# Substitutions in a minibinder against a RelE/ParE family toxin

The target is a bacterial RelE/ParE family toxin from a type II toxin-antitoxin system. Its site combines helical surface with neighbouring strands and loops. All structures and binding effects described here are computed, and none is measured.

Target sequence: MKYQVRFPGHSIEKKFEKFLLKIHPVSLQEEIMQDLSKLADNPRPYGEKAFKKLKLPIQFYQYVAQYRIRIGDYRMLYDVDDEKKIVWILALRRRSEKTYRT

Starting binder, 66 residues: MNNAQVVNFTFTKLKLVRDLRKAGRHRDAERVRKATIGALESFAKNLPLNGITHFIIRQALKQLRS

Structure prediction before any mutation:
């Protein structure tokens, strides 16, 4: 079963690209892009530690990020529309260590 | 070539360029860089690639041309 992996619009794509280009080392950018391409074949990689369904989904315009994939210090936020067979890529964010207290 | 093959080609060549540079093989790295740019431009023009594969090609070309 194959999904299309898409950005919802130009603005989201440009924000994602701008953030991606600042990430170092460059091999980490490549890892993120490889994870993008993998979502077409498996939009919910259950069992992988990097994958999580968010407890509190995050709003992006008219889309809601229900899932994240962790790559190093970063996370990719996305949603899945099973009816249309689309994975909506919504954001690339740095993981926040400041909000986690032990 | 399909989307998966193009994606694999792209990352394989990016890594090869980096590895050749790290080994001090700069003329070989330049040869691979230039050939890869040409191949990726051809794939983007001639193959029915999806939007994410086009996005990946654009990022790779930015790296190779910088």
């Amino acid at each position: 079963m194959k999904y299309q992996v898409r950005f919802p619009g130009h603005s989201i794509e440009k924000k994602f690209e701008k953030f991606l280009l600042k990430i170092h080392p460059v091999s980490l950018q490549e890892e993120i892009m490889q994870d993008l391409s993998k979502l077409a074949d498996n939009p919910r990689p259950y069992g992988e530690k990097a994958f999580k369904k968010l407890k509190l989904p995050i709003q992006f315009y008219q889309y809601v990020a229900q899932y994240r994939i962790r790559i190093g210090d970063y996370r990719m936020l996305y949603d899945v529309d099973d009816e249309k067979k689309i994975v909506w890529i919504l954001a690339l964010r740095r993981r926040s260590e400041k909000t986690y207290r032990t | 070539m399909n989307n998966a093959q193009v994606v694999n080609f792209t990352f394989t060549k990016l890594k090869l360029v980096r590895d050749l540079r790290k080994a001090g093989r700069h003329r070989d790295a330049e040869r691979v860089r230039k050939a890869t740019i040409g191949a990726l431009e051809s794939f983007a023009k001639n193959l029915p690639l999806n939007g994410i594969t086009h996005f990946i090609i654009r990022q790779a070309l930015k790296q190779l041309r910088s």

On the target, the helical part of the site runs from Glu13 to Ser37, beside strand residues Gln4, Val5, Arg6 and Ile89 and loop residues Tyr3 and Phe7. The binder approaches with its first and third helices. Each trial modifies the incumbent, the best design up to that point.

## Trial 1: R25K, F43M, I52F

Binder Arg25, in a loop, and Phe43, in helix 2, have no lasting target contact. Ile52, in helix 3, rests against target Val5 and Phe7. Judged against the starting design, the substitutions confer improved predicted binding, and the variant becomes the incumbent.

Phe52 meets target Val5, Leu36, Ser37 and Ile89, while Lys25 and Met43 stay clear of the interface. Binder Arg18, Arg58 and Lys62 also pick up target Ser27, Glu17 and Leu21, respectively. The larger ring plausibly fills a hydrophobic hollow, although its effect is not isolated.

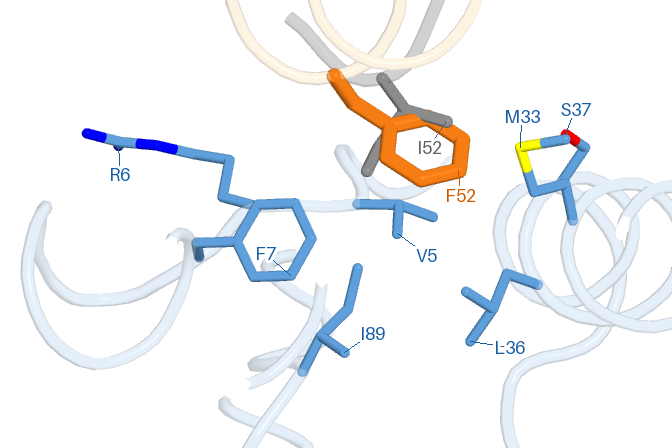
I52F near target Val5, Leu36, Ser37 and Ile89, with the old side chain gray, the new one orange and target residues blue. These views use one predicted model apiece and draw its polar contacts as dashes; the text follows the consensus of the predictions, so the two can differ.

## Trial 2: V7T, L14S, Q63L

In binder helix 1, Val7 grazes target Ser37 and Leu14 lies against Glu30. In helix 3, Gln63 touches target Val26. In comparison to the incumbent, the variant shows a large loss of predicted affinity and is dropped.

It has no reliable placement on the target. Two nonpolar side chains become hydroxyl-bearing ones that favor a helix less, which could unsettle helix 1, but any of the three substitutions may be responsible.

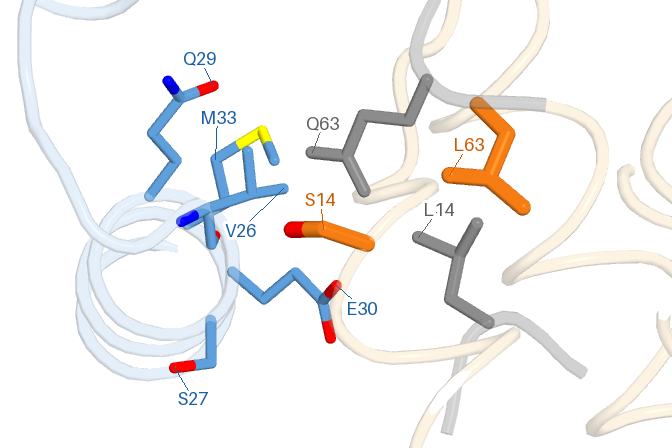
Q63L and L14S, laid onto the earlier design's pose, near target Val26 and Glu30.

## Trial 3: I56L

Binder Ile56, in helix 3, sits against target Met33. I56L is a large loss for predicted binding, so isoleucine stays.

Leu56 still touches Met33, and the contacts alone do not explain the result. Leucine branches one carbon farther from the backbone, so this spot may be sensitive to shape even when size and hydrophobicity are preserved.

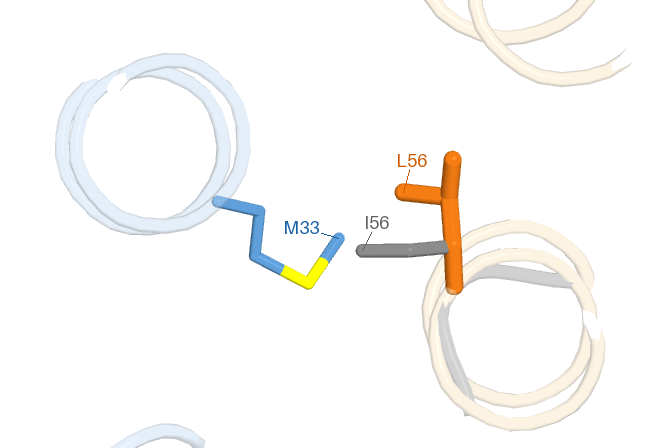
I56L beside target Met33.

## Trial 4: L14F, R18Y, Q63V

Binder Leu14 touches target Glu30, Arg18 forms a salt bridge with Glu30 and contacts Ser27, and Gln63 meets Val26. Following these substitutions, the modelled complex is much less stable, and the incumbent stands.

The binding arrangement is uncertain. Tyrosine cannot supply arginine's positive charge, and two new rings may crowd the surface around Glu30, though neither explanation is tested separately.

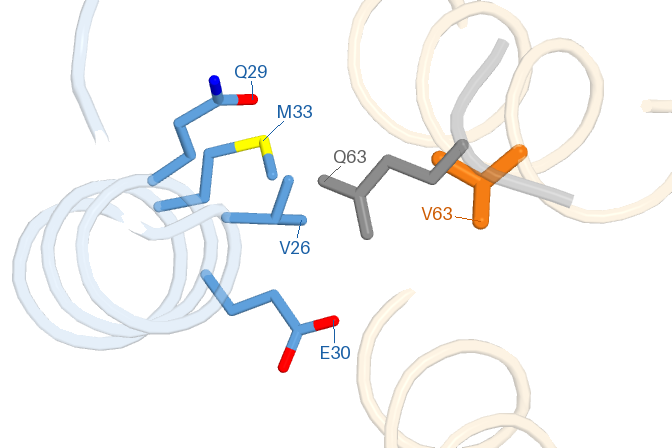
Q63V near target Val26, Gln29, Glu30 and Met33.

## Trial 5: L14R

Binder Leu14 lies against the acidic target residue Glu30. Once L14R is made, the binder is expected to grip the target far more loosely than the incumbent does. Leucine is retained.

No dependable pose emerges, so there is no evidence of a new salt bridge. Binder Arg18, one helical turn away, already pairs with Glu30, and a second long cation may crowd or repel it. A nearby opposite charge does not guarantee a useful pairing.

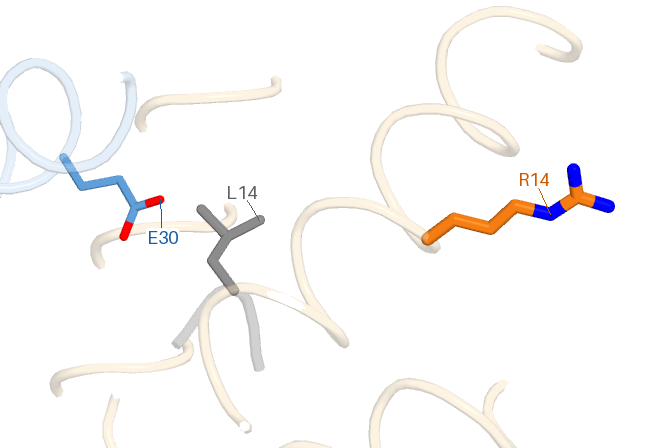
L14R, laid onto the earlier design's pose, beside target Glu30.

## Trial 6: L14D, F52L, F55K

Binder Leu14 contacts target Glu30, and Phe52 contacts Val5, Leu36, Ser37 and Ile89. Binder Phe55, in helix 3, nestles among target Phe7, Glu13, Phe16, Glu17 and Leu20. Judged against the incumbent, the substitutions confer greatly diminished predicted binding and are discarded.

The variant's position cannot be trusted. In the incumbent's arrangement, Asp14 would face a like charge, Leu52 would fill less space, and Lys55 would bring a charge into a partly hydrophobic patch. Each could contribute.

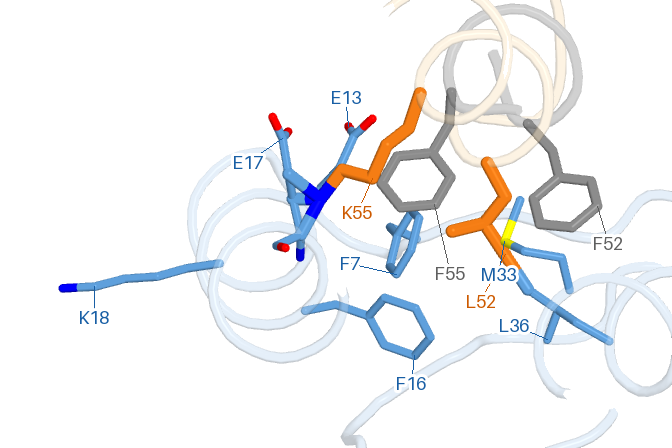
F55K and F52L near target Phe7, Glu13, Phe16, Glu17, Met33 and Leu36.

## Trial 7: L14A

Binder Leu14 again starts out against target Glu30. In comparison to the incumbent, the binder carrying L14A shows a gain in predicted affinity and takes its place.

Ala14 only brushes Glu30. Elsewhere, binder Asn50 reaches target Gln4, and Phe52 gains contact with Phe7 and a backbone-to-backbone hydrogen bond with Val5. The extra contacts that binder Arg18, Arg58 and Lys62 acquired in trial 1 disappear. A small, helix-favoring side chain probably lets the binder settle closer to the target's strand.

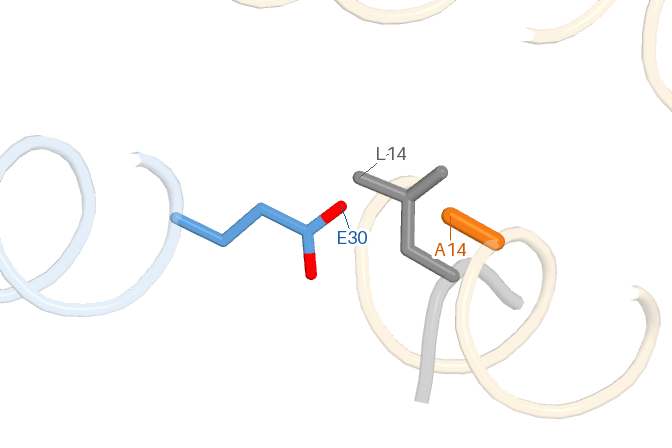
L14A beside target Glu30.

## Trial 8: S42E

Binder Ser42, in helix 2, makes no persistent contact with the target. S42E is predicted to be roughly binding-neutral and is not carried forward.

Glu42 likewise finds no partner. The added charge presumably stays too far from the interface to matter.

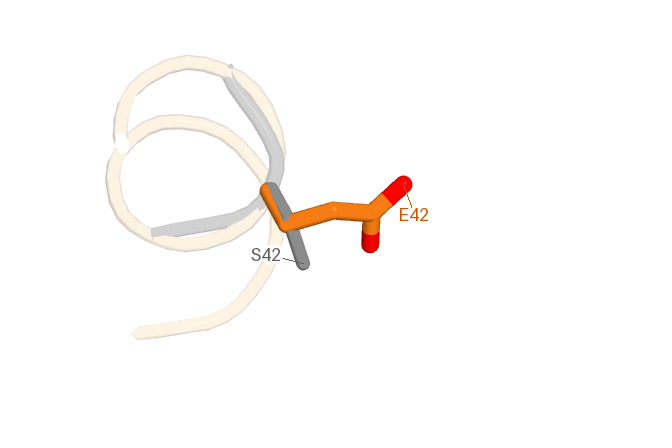
S42E, with no target residue close enough to be drawn.

## Trial 9: R18K, N50H, R58I

Binder Arg18 forms a salt bridge with target Glu30, and Arg58, in helix 3, forms one with Glu13. The binder's loop residue Asn50 touches target Gln4. Following these substitutions, the complex is predicted to be far less stable, and the variant is set aside.

Its docking is unresolved. Isoleucine cannot pair with Glu13, and lysine keeps the charge at position 18 with less reach and hydrogen-bonding capacity. Weakened charge pairing is a reasonable inference, but His50 may also play a part.

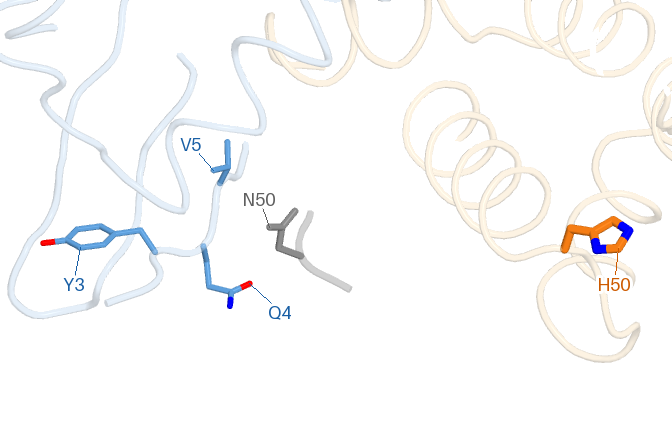
N50H, laid onto the earlier design's pose, near target Tyr3, Gln4 and Val5.

## Trial 10: H54Q

Binder His54 lies in helix 3 without a regular target partner. Once H54Q is made, the binder is expected to grip about as tightly as the incumbent does. Histidine stays.

Gln54 also remains out of contact. Although next in sequence to Phe55, this position probably points away from the site.

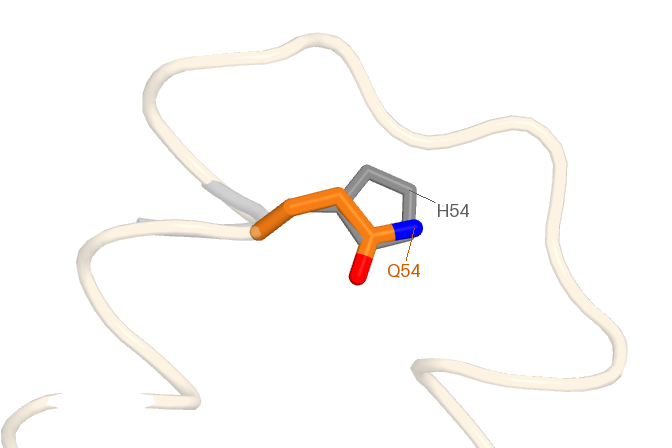
H54Q, with no target residue within drawing range.

## Trial 11: Q59N

Binder Gln59, in helix 3, hydrogen-bonds to target Glu17 and lies against both Glu17 and Met33. Judged against the incumbent, Q59N confers essentially no change in predicted binding and is not adopted.

The shorter Asn59 keeps Met33 but loses Glu17, and binder Gln63 loses target Val26. These contacts appear dispensable here, perhaps because binder Lys62 also engages Glu17.

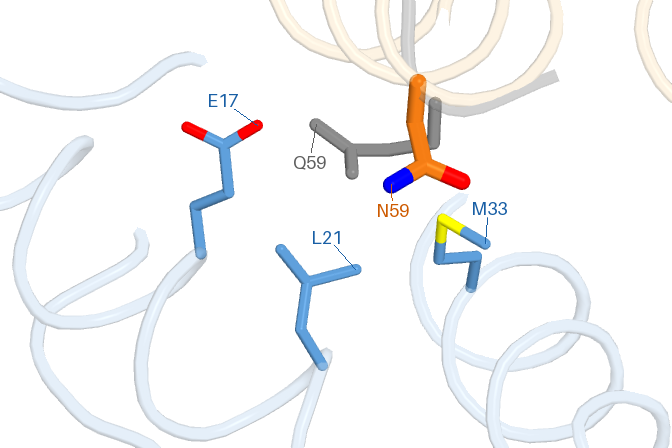
Q59N near target Glu17, Leu21 and Met33.

## Trial 12: V7Q, F11L, K62Q

In binder helix 1, Val7 lightly touches target Gln34 and Ser37, while Phe11 covers Glu30, Met33 and Gln34. In helix 3, Lys62 forms a salt bridge with target Glu17 and sits near the like-charged Lys14. In comparison to the incumbent, the variant shows a large loss of predicted affinity and is rejected.

The binder shifts position. Gln7 hydrogen-bonds to target Glu17, Leu11 skims Glu13, and Gln62 hydrogen-bonds to the backbone of Tyr3. Binder Asn50 loses target Gln4, Phe52 loses its backbone bond with Val5, and Gln59 no longer lies against Glu17. The new hydrogen bonds apparently cannot replace the original fit.

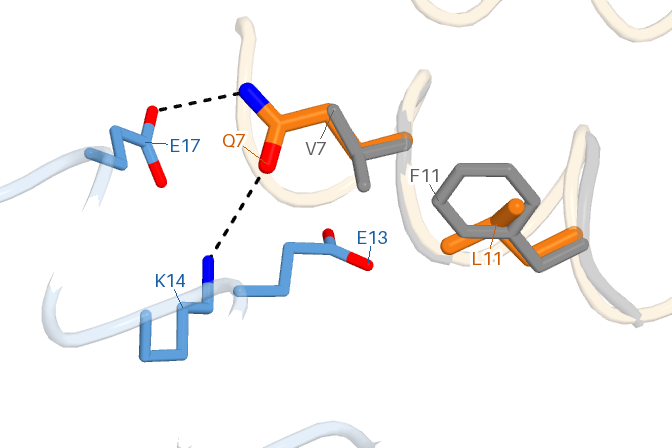
F11L and V7Q near target Glu13, Lys14 and Glu17, with the old binder laid onto the new pose.

## Trial 13: K62R

Binder Lys62 pairs with target Glu17, close to the positive charge of target Lys14. K62R is approximately binding-neutral in the prediction, so lysine remains.

Arg62 preserves the salt bridge and adds contact with target Leu21, while binder Phe52 loses touch with target Phe16. Either cation seems adequate here.

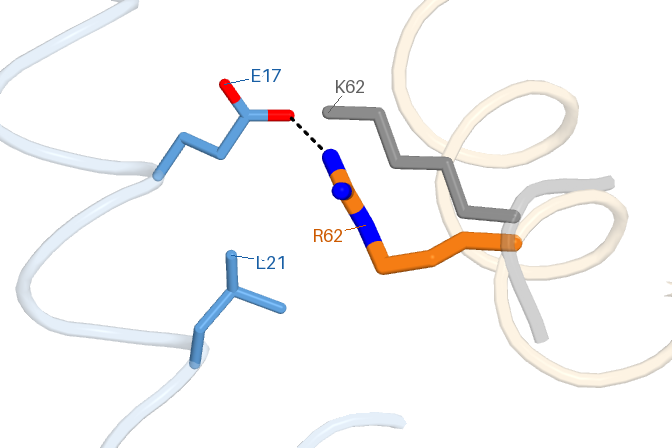
K62R near target Glu17 and Leu21.

## Trial 14: N50Y

Binder Asn50 rests against Gln4 of the target's strand. Following N50Y, the modelled complex is about equally stable, and the incumbent is unchanged.

Tyr50 trades the Gln4 contact for a backbone-to-backbone hydrogen bond with target Phe7. That bond does not involve the ring, which suggests that the loop accommodates bulk without profiting from it.

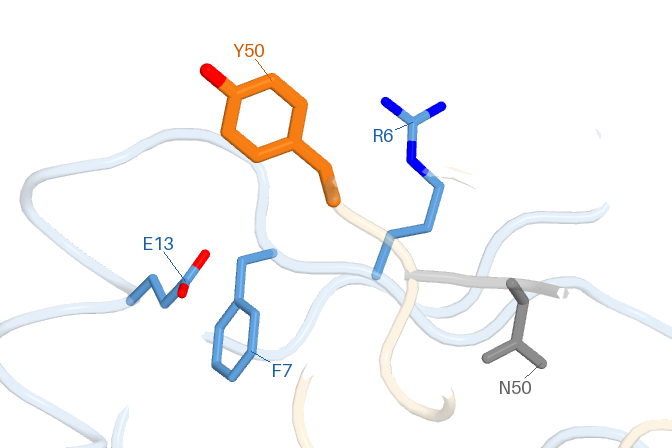
N50Y near target Arg6, Phe7 and Glu13, with the old binder laid onto the new pose.

## Trial 15: F11Y, F52L, I56S

Binder Phe11 contacts target Glu30, Met33 and Gln34, and Ile56 also meets Met33. Binder Phe52 bonds to the backbone of target Val5 and sits among Val5, Phe7, Phe16, Met33, Leu36, Ser37 and Ile89. Once these substitutions are made, the binder is expected to grip far more loosely than the incumbent does. None is kept.

Tyr11 exchanges target Gln34 for Gln29, Leu52 no longer reaches Phe16, and Ser56 scarcely meets Met33. Binder Val7 gains target Met33 and Gly51 bonds to the Val5 backbone, but binder Asn50, Gln59 and Gln63 lose Gln4, Met33 and Val26, respectively. Thinner hydrophobic packing around Met33 and Phe16 is a likely cause, with the individual shares unknown.

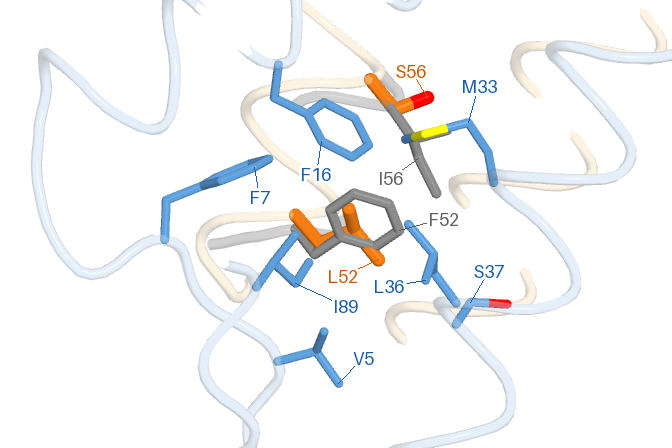
F52L and I56S near target Val5, Phe7, Phe16, Met33, Leu36 and Ile89.

## Trial 16: N50D

Binder Asn50 touches target Gln4 from the loop before helix 3. Judged against the incumbent, N50D confers improved predicted binding, making this variant the new incumbent.

Asp50 keeps Gln4, adds contact with target Val5 and hydrogen-bonds to its backbone. Aspartate is nearly the same size as asparagine but a stronger hydrogen-bond acceptor, so it plausibly secures the loop against the strand.

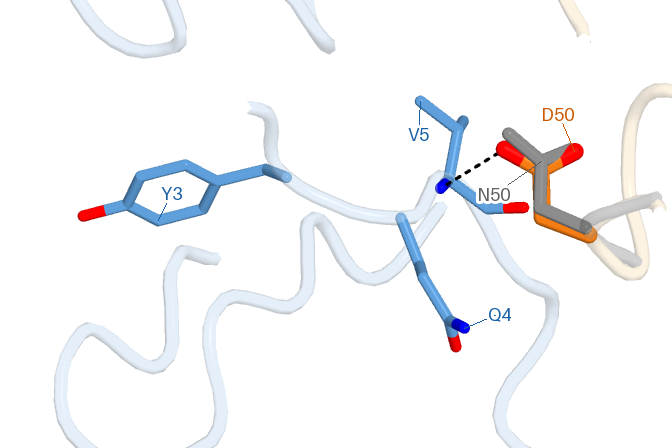
N50D near target Tyr3, Gln4 and Val5.

## Trial 17: V7I

Binder Val7 now sits against target Gln34 and Ser37. In comparison to the incumbent, the binder carrying V7I shows no appreciable change in predicted affinity. Valine is kept.

Ile7 touches the same residues, only more lightly. The extra carbon seems to find no useful space to fill on this polar surface.

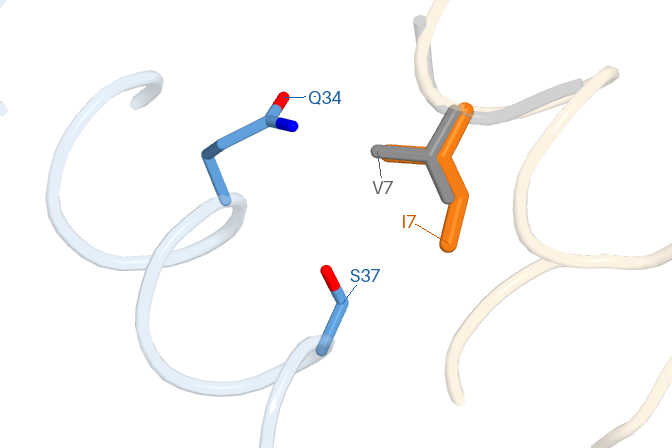
V7I near target Gln34 and Ser37.

## Trial 18: A14L, D28E, F52L

Binder Ala14 just reaches target Glu30, and Asp28, in helix 2, has no sustained target contact. Binder Phe52 occupies the hydrophobic hollow and bonds to the backbone of target Val5. Together, the substitutions are a loss for predicted binding, and the incumbent holds.

Leu14 again rests against Glu30, and Glu28 stays out of contact. Leu52 retains only target Val5, Leu36 and Ser37, without the backbone bond. Binder Asp50 loses Gln4 and its own bond to Val5, and Val7 loses Ser37, while Arg18 regains target Ser27 and Arg58 regains Glu17. This resembles trial 7 in reverse, suggesting that Leu14 holds the binder off the strand, though the smaller Leu52 may contribute too.

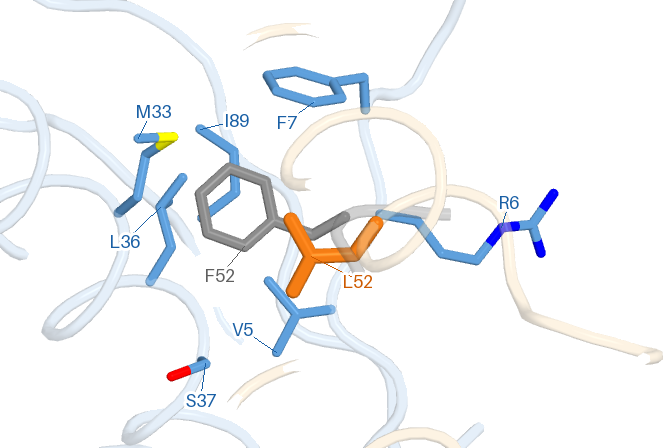
F52L near target Val5, Phe7, Met33, Leu36, Ser37 and Ile89.

## The resulting design

The best design comes from trial 16 and carries L14A, R25K, F43M, I52F and N50D. Its predicted binding is far better than that of the starting design, and its interface is modelled with confidence.

Final sequence: MNNAQVVNFTFTKAKLVRDLRKAGKHRDAERVRKATIGALESMAKNLPLDGFTHFIIRQALKQLRS

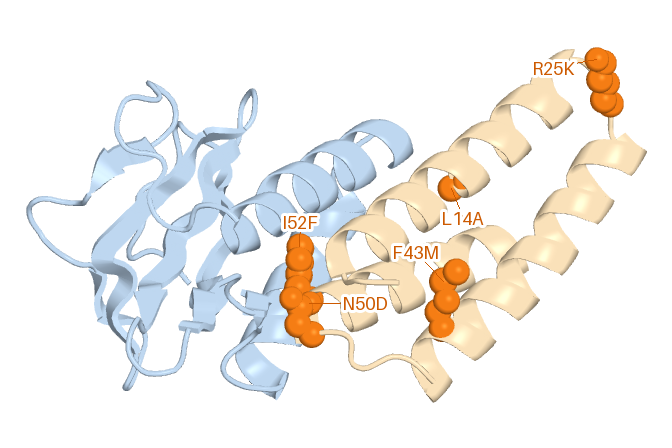
The whole final complex, with the target pale blue, the binder pale orange and side chains that differ from the start as orange spheres.

## What this target wants from a binder

The predictions favor a hydrophobic center built from binder Phe52 in the hollow around target Val5, Leu36 and Ile89, Phe55 against Phe7, Phe16 and Leu20, and Phe11 and Ile56 against Met33. The evidence for the aromatic rings comes from combined substitutions, whereas the preference for isoleucine over leucine at position 56 is tested alone.

Around that center, the predictions favor a small alanine at binder position 14 and an aspartate at position 50 that can hydrogen-bond to the target's strand. They also support keeping cations at binder positions 18, 58 and 62, opposite target Glu30, Glu13 and Glu17. Position 7 accepts valine or isoleucine, position 59 either amide and position 62 lysine or arginine, while positions 42 and 54 tolerate the polar replacements tried.

On the same computed evidence, avoid bulk or charge at binder position 14, smaller or more polar side chains in the hydrophobic center, and combinations that remove the salt bridges.